# Mutating an antibody against a PaaI family thioesterase

The target, a PaaI family thioesterase from Sphingomonadaceae: MAEALMQHEDILGLGRPPCSEALNSVILEADKEAGEVRMRFDAPMAFTSPRGTIQGGFVAAMVDEVIGIPVLVKSGGANAPLTLELSVTYINPVLPGRVYGEGQIIRMGRNIGFLEAQLYDEAGKLLVKATSTVKIGPAMIESAKQ

The starting antibody Fv, numbered sequentially along each chain: VH: QVQLQESGPGLVKPSETLSLTCTVSGFNISGFFLHWVRQAPGKGLEWLGVITEDGVTVYNTPFTSRLTISVDTSKNQFSLKLSSVTAADTAVYYCARQSFSALAHWGQGTLVTVSS VL: EIVLTQSPDFQSVTPKEKVTITCRASQSVYRSLHWYQQKPDQSPKLLIKHANKLQSGIPSRFSGSGSGTDFTLTINSLEAEDAATYYCQQFAIAVNTFGQGTKLEIK

In silico complex, binder last:
Amino acid sequence: MAEALMQHEDILGLGRPPCSEALNSVILEADKEAGEVRMRFDAPMAFTSPRGTIQGGFVAAMVDEVIGIPVLVKSGGANAPLTLELSVTYINPVLPGRVYGEGQIIRMGRNIGFLEAQLYDEAGKLLVKATSTVKIGPAMIESAKQ
Amino acid sequence: QVQLQESGPGLVKPSETLSLTCTVSGFNISGFFLHWVRQAPGKGLEWLGVITEDGVTVYNTPFTSRLTISVDTSKNQFSLKLSSVTAADTAVYYCARQSFSALAHWGQGTLVTVSS
Amino acid sequence: EIVLTQSPDFQSVTPKEKVTITCRASQSVYRSLHWYQQKPDQSPKLLIKHANKLQSGIPSRFSGSGSGTDFTLTINSLEAEDAATYYCQQFAIAVNTFGQGTKLEIK
């Protein structure tokens, strides 16, 4: 079991997606057996609303990444989630800078997964909680069939 | 095997600095949040503080002026310094590693007695 | 600061009984509430994380429930080895805090 700081490639066997670069996302912990992931993000100033907090749509993007990765982790990179529903509850404002997230599988069958996630600040303060329903499919997009 | 072990002097004089080291094995310290928790004899658990994987510290309010937590990634160790100690700081000190927002891995604990 | 208040402080229990321990938070911690067991002269051991998720290696007789401010740890058919002190801990708002502990002893 790898207990060190890890990159997407180290856990998933996949290249880092472009959206992960925009958020400077890093996987900090993964537990394949339990289907759990912990991540960090750097929320850029460019994502702020006029109030100076990160706009809710971009907060949802961070949540969507951390909530879905447990499916990839559980399957060793073979399967990925296709989001059917994402429900986000904004508890406290997300500020530009470091954000932490955790994602967990609530229940996963062959075709459908029920997932949850939370975002925290550096002090451990809960910022966001979320649930998602996903379709489980192959991680590699079959774009060559296009 | 994830293991953590506290080490340091078991006796510290009042007004001096209590200094402990947590040596870890089975994981790379640089990827995790690392905590110190203490327990006075016969009392409950008291959280002291955390250091993040990126070196940011958060201390429990009563300790903000006296506590320093630091990490040495080259030695796979992190440490605690508590200055200006009194008898009230006598306790078993635990290091712990956070996993998924909970303290899943604990050291064995080390008793530090503050006495003349 | 969030205060966690456990109940009872102490309980004398009989093997095979169902035992319930509560933890009340002074303000909502949502589901970010964890339970630990500490036997005499041992380090604490994580039992349950996020209110109701059983930690790997923990017997299924342990379960947790609750959200917000009121949480429960249940032992469904107590065994003698469960004599210990139990702590709740929150990690949702600012600083970590522990409850004061609940000690279970075998009658």

All structures and outcomes here are model predictions, not experimental results.

## The heavy loops and light CDR2

Q: In the starting parent, heavy F32 touches target E3, A4 and E29, heavy S101 hydrogen-bonds to target E102 through backbone and side chain, and light A92 shares a backbone hydrogen bond with target L126. What does heavy F32Y/S101P with light A92F do?

A: Predicted binding is greatly reduced, and the variant cannot be placed reliably on the target. Proline lacks both a backbone NH and a hydroxyl, so it may break the bonds to target E102, but the other mutations could also be responsible.

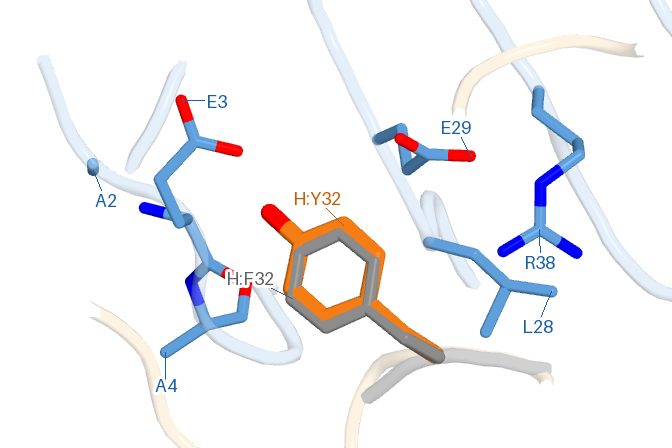
Heavy F32Y, overlaid on the parent's pose near target E3, A4 and E29, with the old side chain gray, the new one orange and target residues blue. These views use one predicted model apiece and draw its polar contacts as dashes; only those that persist from model to model count as bonds in the text.

Q: Light K53 has no lasting contact with the target. How does light K53M fare?

A: Predicted binding is about unchanged, so the parent stays. The methionine rests against target E36, and light Y30 gains a hydrogen bond to target E116. Extra contacts evidently need not bring a net gain.

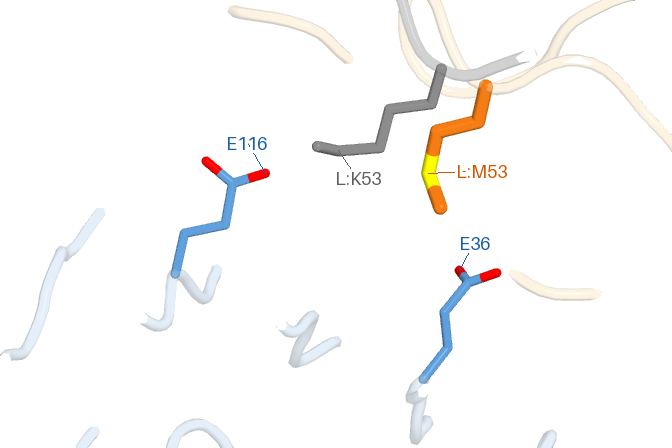
Light K53M with target E36 and E116.

Q: Heavy F33 lies against target Y100, while light K53 remains unpaired. What comes of heavy F33W with light K53R?

A: Predicted affinity is much higher, and this variant becomes the parent. The tryptophan keeps target Y100 and reaches Y120, E122 and G124. The arginine touches target Q104 and hydrogen-bonds to the backbone of I105. Both probably benefit from greater reach, though their shares cannot be separated.

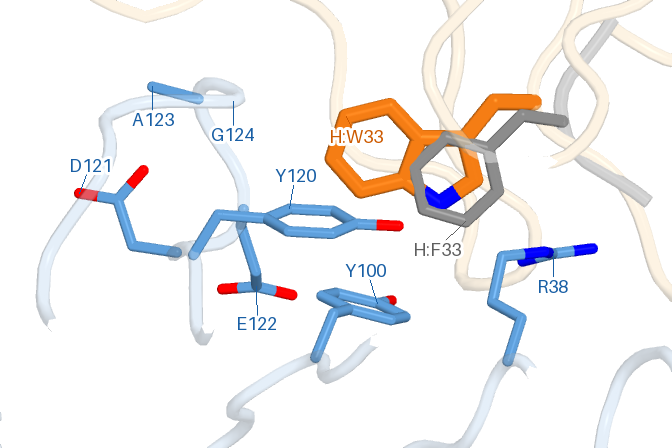
Heavy F33W among target Y100, Y120, E122 and G124.

Q: Heavy W33 now spans target Y100, Y120, E122 and G124, and heavy S101 bonds to target E102. What happens with heavy W33F/S101G?

A: The variant is predicted to bind far worse. Phenylalanine reaches only target Y100, and glycine keeps only the backbone bond to target E102. Heavy V58 also loses target A123, and light A92 its bond to target L126. A looser hold on that target loop and the missing hydroxyl may both contribute.

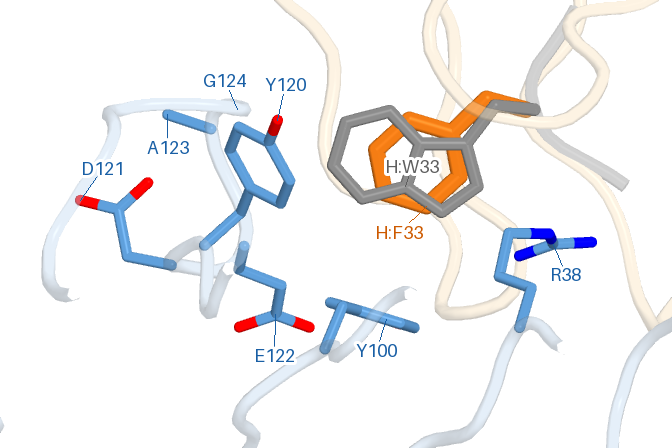
Heavy W33F beside target Y100 and the stretch from Y120 to G124.

## Heavy CDR1, heavy CDR3 and their surroundings

Q: Heavy G31 hydrogen-bonds to target R38 through its backbone. What is the effect of heavy G31L?

A: Predicted binding is greatly improved, and the mutation is carried forward. Leucine keeps the backbone bond and meets target L5, while heavy E53 gains contact with target L28 and heavy F100 with target E102. The likely benefit is covering a hydrophobic spot that glycine cannot reach.

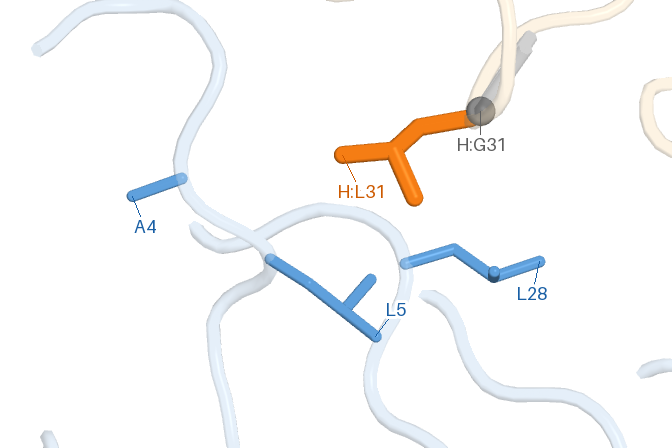
Heavy G31L near target A4, L5 and L28.

Q: Heavy F100 sits among target E29, A30, D31, E36, V37, R38 and E102. How does heavy F100M compare?

A: It is predicted to impair binding. Methionine retains only target E36, V37 and E102. Although many surrounding residues are charged, their backbones and side-chain carbons offer a surface that a flat ring probably covers better than a thin, flexible chain.

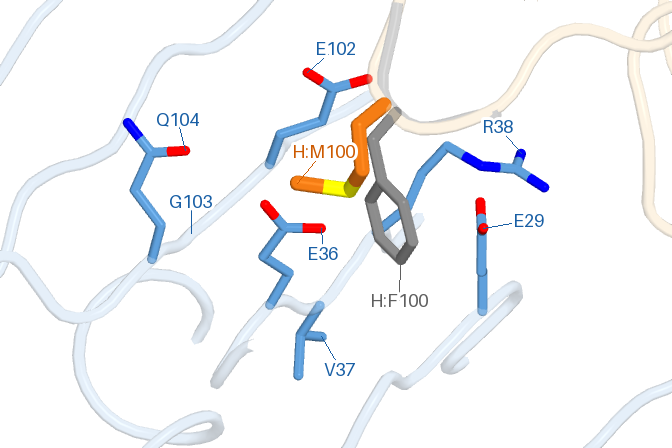
Heavy F100M among target E29, E36, V37, R38 and E102.

Q: Heavy N28 touches target E3 and hydrogen-bonds to its backbone. What does heavy N28S do?

A: The mutation is predicted to be harmless, and the parent is kept. Serine holds no lasting contact, which suggests that this bond near the target's N terminus is worth little.

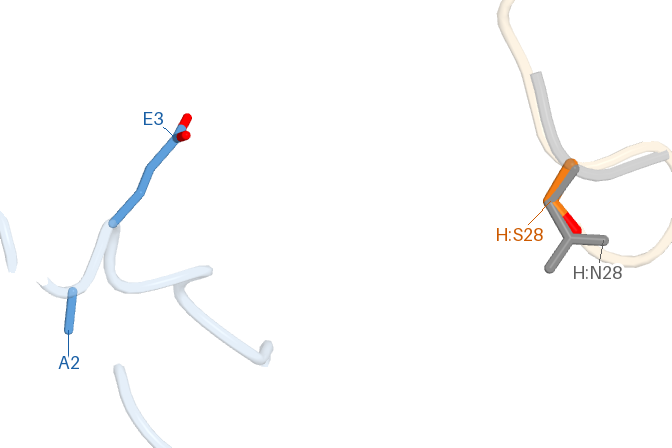
Heavy N28S beside target A2 and E3.

Q: Heavy N28 meets target E3, heavy D54 forms a salt bridge with target R98 close to the like-charged E122, and light Y30 touches target I91, L126 and K129. What about heavy N28S/D54S with light Y30F?

A: Predicted affinity is lower. Heavy S28 only grazes target A4, heavy S54 trades the salt bridge for hydrogen bonds to target R98 and Y100, and light F30 loses target K129. Since heavy N28S alone is tolerated, the cost probably lies in the lost charge pair, the lost tyrosine hydroxyl, or both.

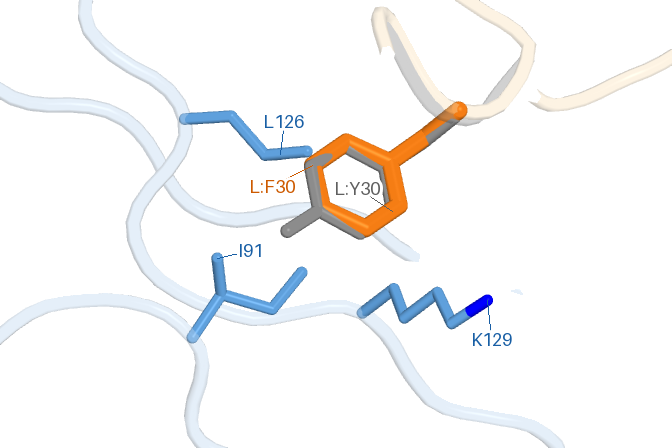
Light Y30F with target I91, L126 and K129.

Q: Heavy L31 contacts target L5 and bonds through its backbone to target R38. How does heavy L31Y fare?

A: Predicted affinity is about the same, so leucine stays. Tyrosine preserves both interactions and adds target L28. Covering target L5 seems to be what matters, and either side chain can do it.

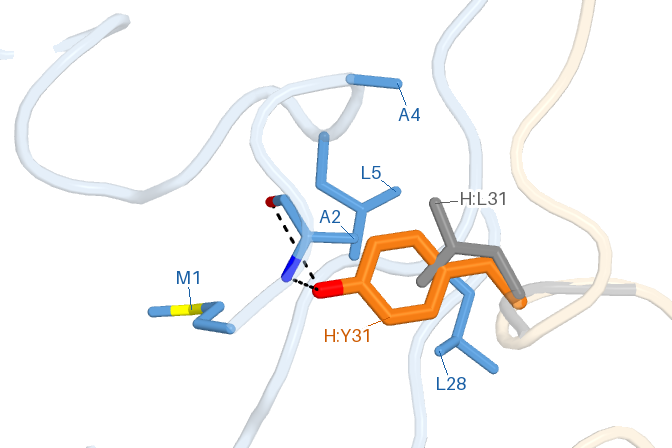
Heavy L31Y near target A4, L5 and L28.

Q: Heavy F100 still lies against target E29 to D31, E36 to R38, and E102. What follows from heavy F100W?

A: This mutation is predicted to be very harmful, and no dependable bound structure emerges. There are no contacts to explain it, but the larger ring may not fit. Together with the methionine result, this suggests a site suited to phenylalanine's size and shape.

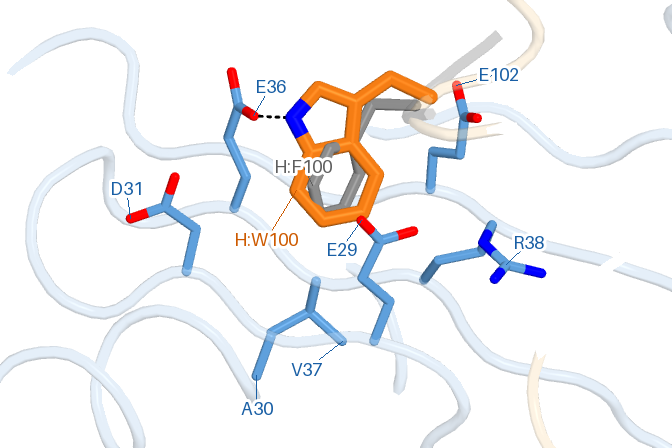
Heavy F100W with target E29 to D31, E36 to R38, and E102.

## Light CDR1, light CDR3 and the heavy loops

Q: Heavy N28 meets target E3, light F91 touches target G124, and light A92 pairs its backbone with target L126. What does heavy N28D with light F91S/A92Y do?

A: Predicted binding is essentially unchanged, and the parent stays. Heavy D28 loses steady contact, and light S91 just brushes target G124. Light Y92 keeps the backbone bond, leans on target L126 and hydrogen-bonds to target N92. Gains and losses may cancel, or each may be small.

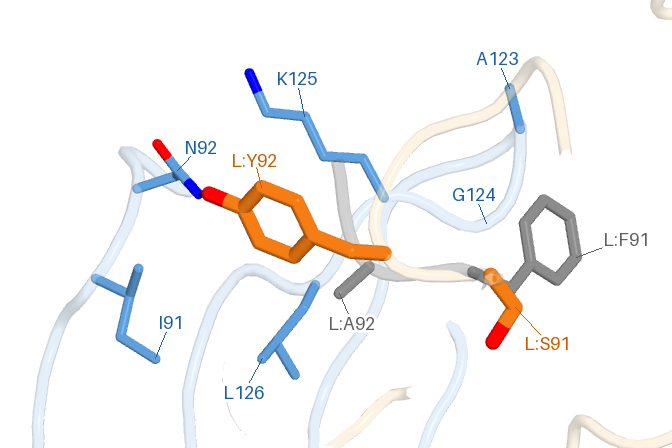
Light F91S/A92Y near target N92, G124 and L126.

Q: Heavy W33 covers target Y100, Y120, E122 and G124, heavy F100 occupies its site around target V37, and light F91 touches target G124. How does heavy W33F/F100M with light F91Y compare?

A: The combination is predicted to bind worse. Heavy F33 keeps only target Y100, heavy M100 loses target A30, D31 and E102, and light Y91 meets target Y120 instead of G124. Light R53 gains contacts with target A34 and E36. Reduced coverage by the heavy chain is the likely cost, in line with heavy F100M alone.

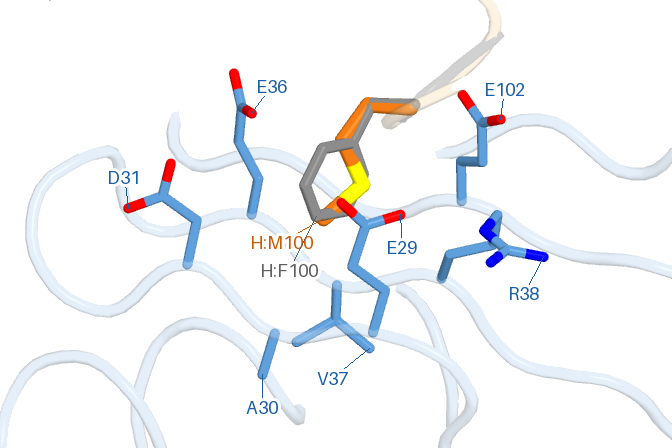
Heavy F100M amid target E29 to D31, E36 to R38, and E102.

Q: In the current parent, light R31 and S32 make no persistent target contact, and light F91 touches target G124. What happens with light R31S/S32Q/F91T?

A: Predicted binding is improved, making this the new parent. Light Q32 hydrogen-bonds to target Y120 and lies against Y120 and L126, while light S31 stays free and light T91 skims target G124. Heavy S101 also gains a bond to target Y120, and heavy W33 exchanges target Y120 and E122 for A123. Glutamine's longer polar reach is a plausible cause, though no variant tests it alone.

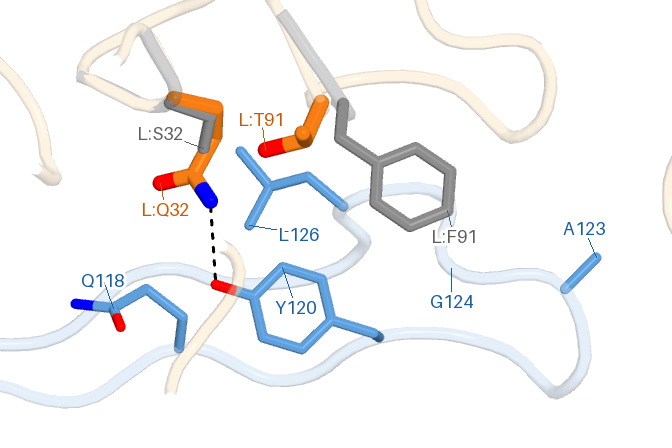
Light S32Q/F91T beside target Y120, G124 and L126.

Q: Light Y30 rests on target I91 and L126, light I93 grazes target G124 and K125, and light A94 touches target A123. What is the effect of light Y30R/I93V/A94L?

A: Predicted affinity is much lower. Light R30 keeps only target L126, light V93 has no lasting contact, and light L94 still meets target A123. The antibody shifts, pulling heavy W33 off target A123 and G124, and heavy V58 off A123. Leucine may crowd this loop, or arginine may suit the hydrophobic patch poorly.

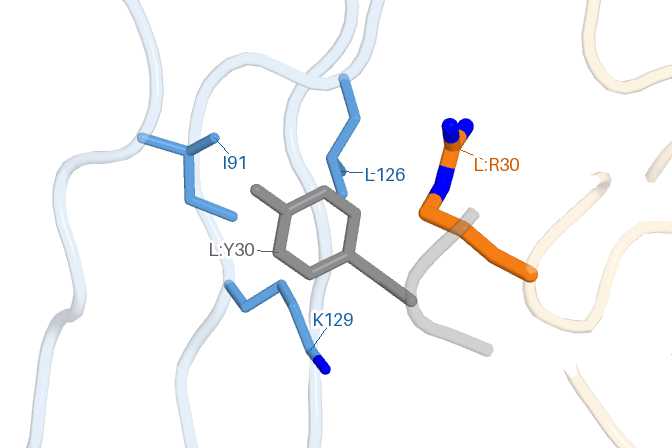
Light Y30R with target I91, L126 and K129.

Q: Heavy S99 hydrogen-bonds to target E29. What does heavy S99R do?

A: It is predicted to be roughly neutral and is not kept. The arginine forms a salt bridge with target E29, but heavy R97 loses its own. One charge pair apparently just replaces another.

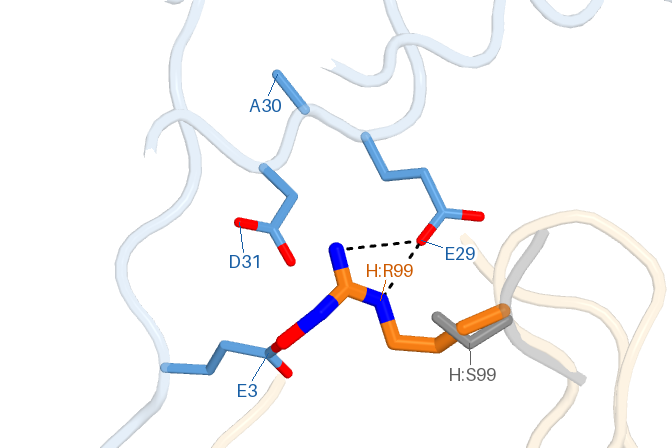
Heavy S99R near target E3, E29 and D31.

## The whole interface

The best design carries heavy G31L/F33W and light R31S/S32Q/K53R/F91T, and is predicted to bind far better than the start.

Its sequence: VH: QVQLQESGPGLVKPSETLSLTCTVSGFNISLFWLHWVRQAPGKGLEWLGVITEDGVTVYNTPFTSRLTISVDTSKNQFSLKLSSVTAADTAVYYCARQSFSALAHWGQGTLVTVSS VL: EIVLTQSPDFQSVTPKEKVTITCRASQSVYSQLHWYQQKPDQSPKLLIKHANRLQSGIPSRFSGSGSGTDFTLTINSLEAEDAATYYCQQTAIAVNTFGQGTKLEIK

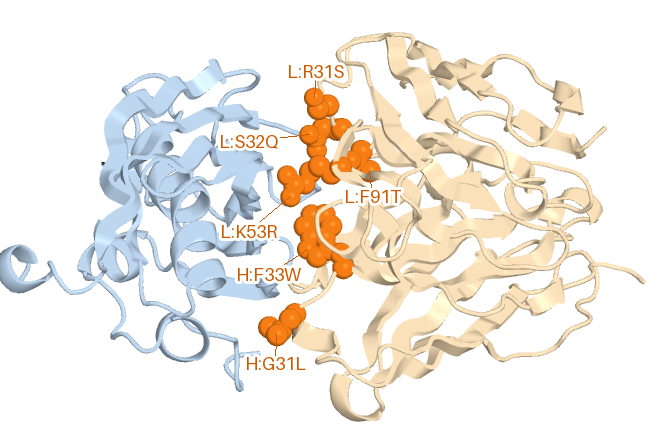
The final complex, with the target pale blue, the antibody pale orange and side chains that differ from the start as orange spheres.

The predictions favor well-fitted hydrophobic side chains surrounded by polar contacts. The clearest evidence, from single mutations, supports phenylalanine at heavy 100, against target E29 to D31 and E36 to R38, and leucine or tyrosine at heavy 31 to cover target L5. Combined mutations support tryptophan at heavy 33 between target Y100 and G124, arginine at light 53 near target E36 and Q104, and glutamine at light 32 against target Y120.

Less directly, they favor keeping heavy S101 for hydrogen bonds to target E102, acidic heavy D54 opposite target R98, light Y30 on target I91 and L126, and small light A94 beside target A123. Heavy 28 and light 91 appear more permissive.

They disfavor methionine or tryptophan at heavy 100, along with combinations that put proline or glycine at heavy 101 or loosen the hold on the target loop from A123 to L126. Another positive charge at target E29, which heavy R97 already pairs with, brings no predicted gain.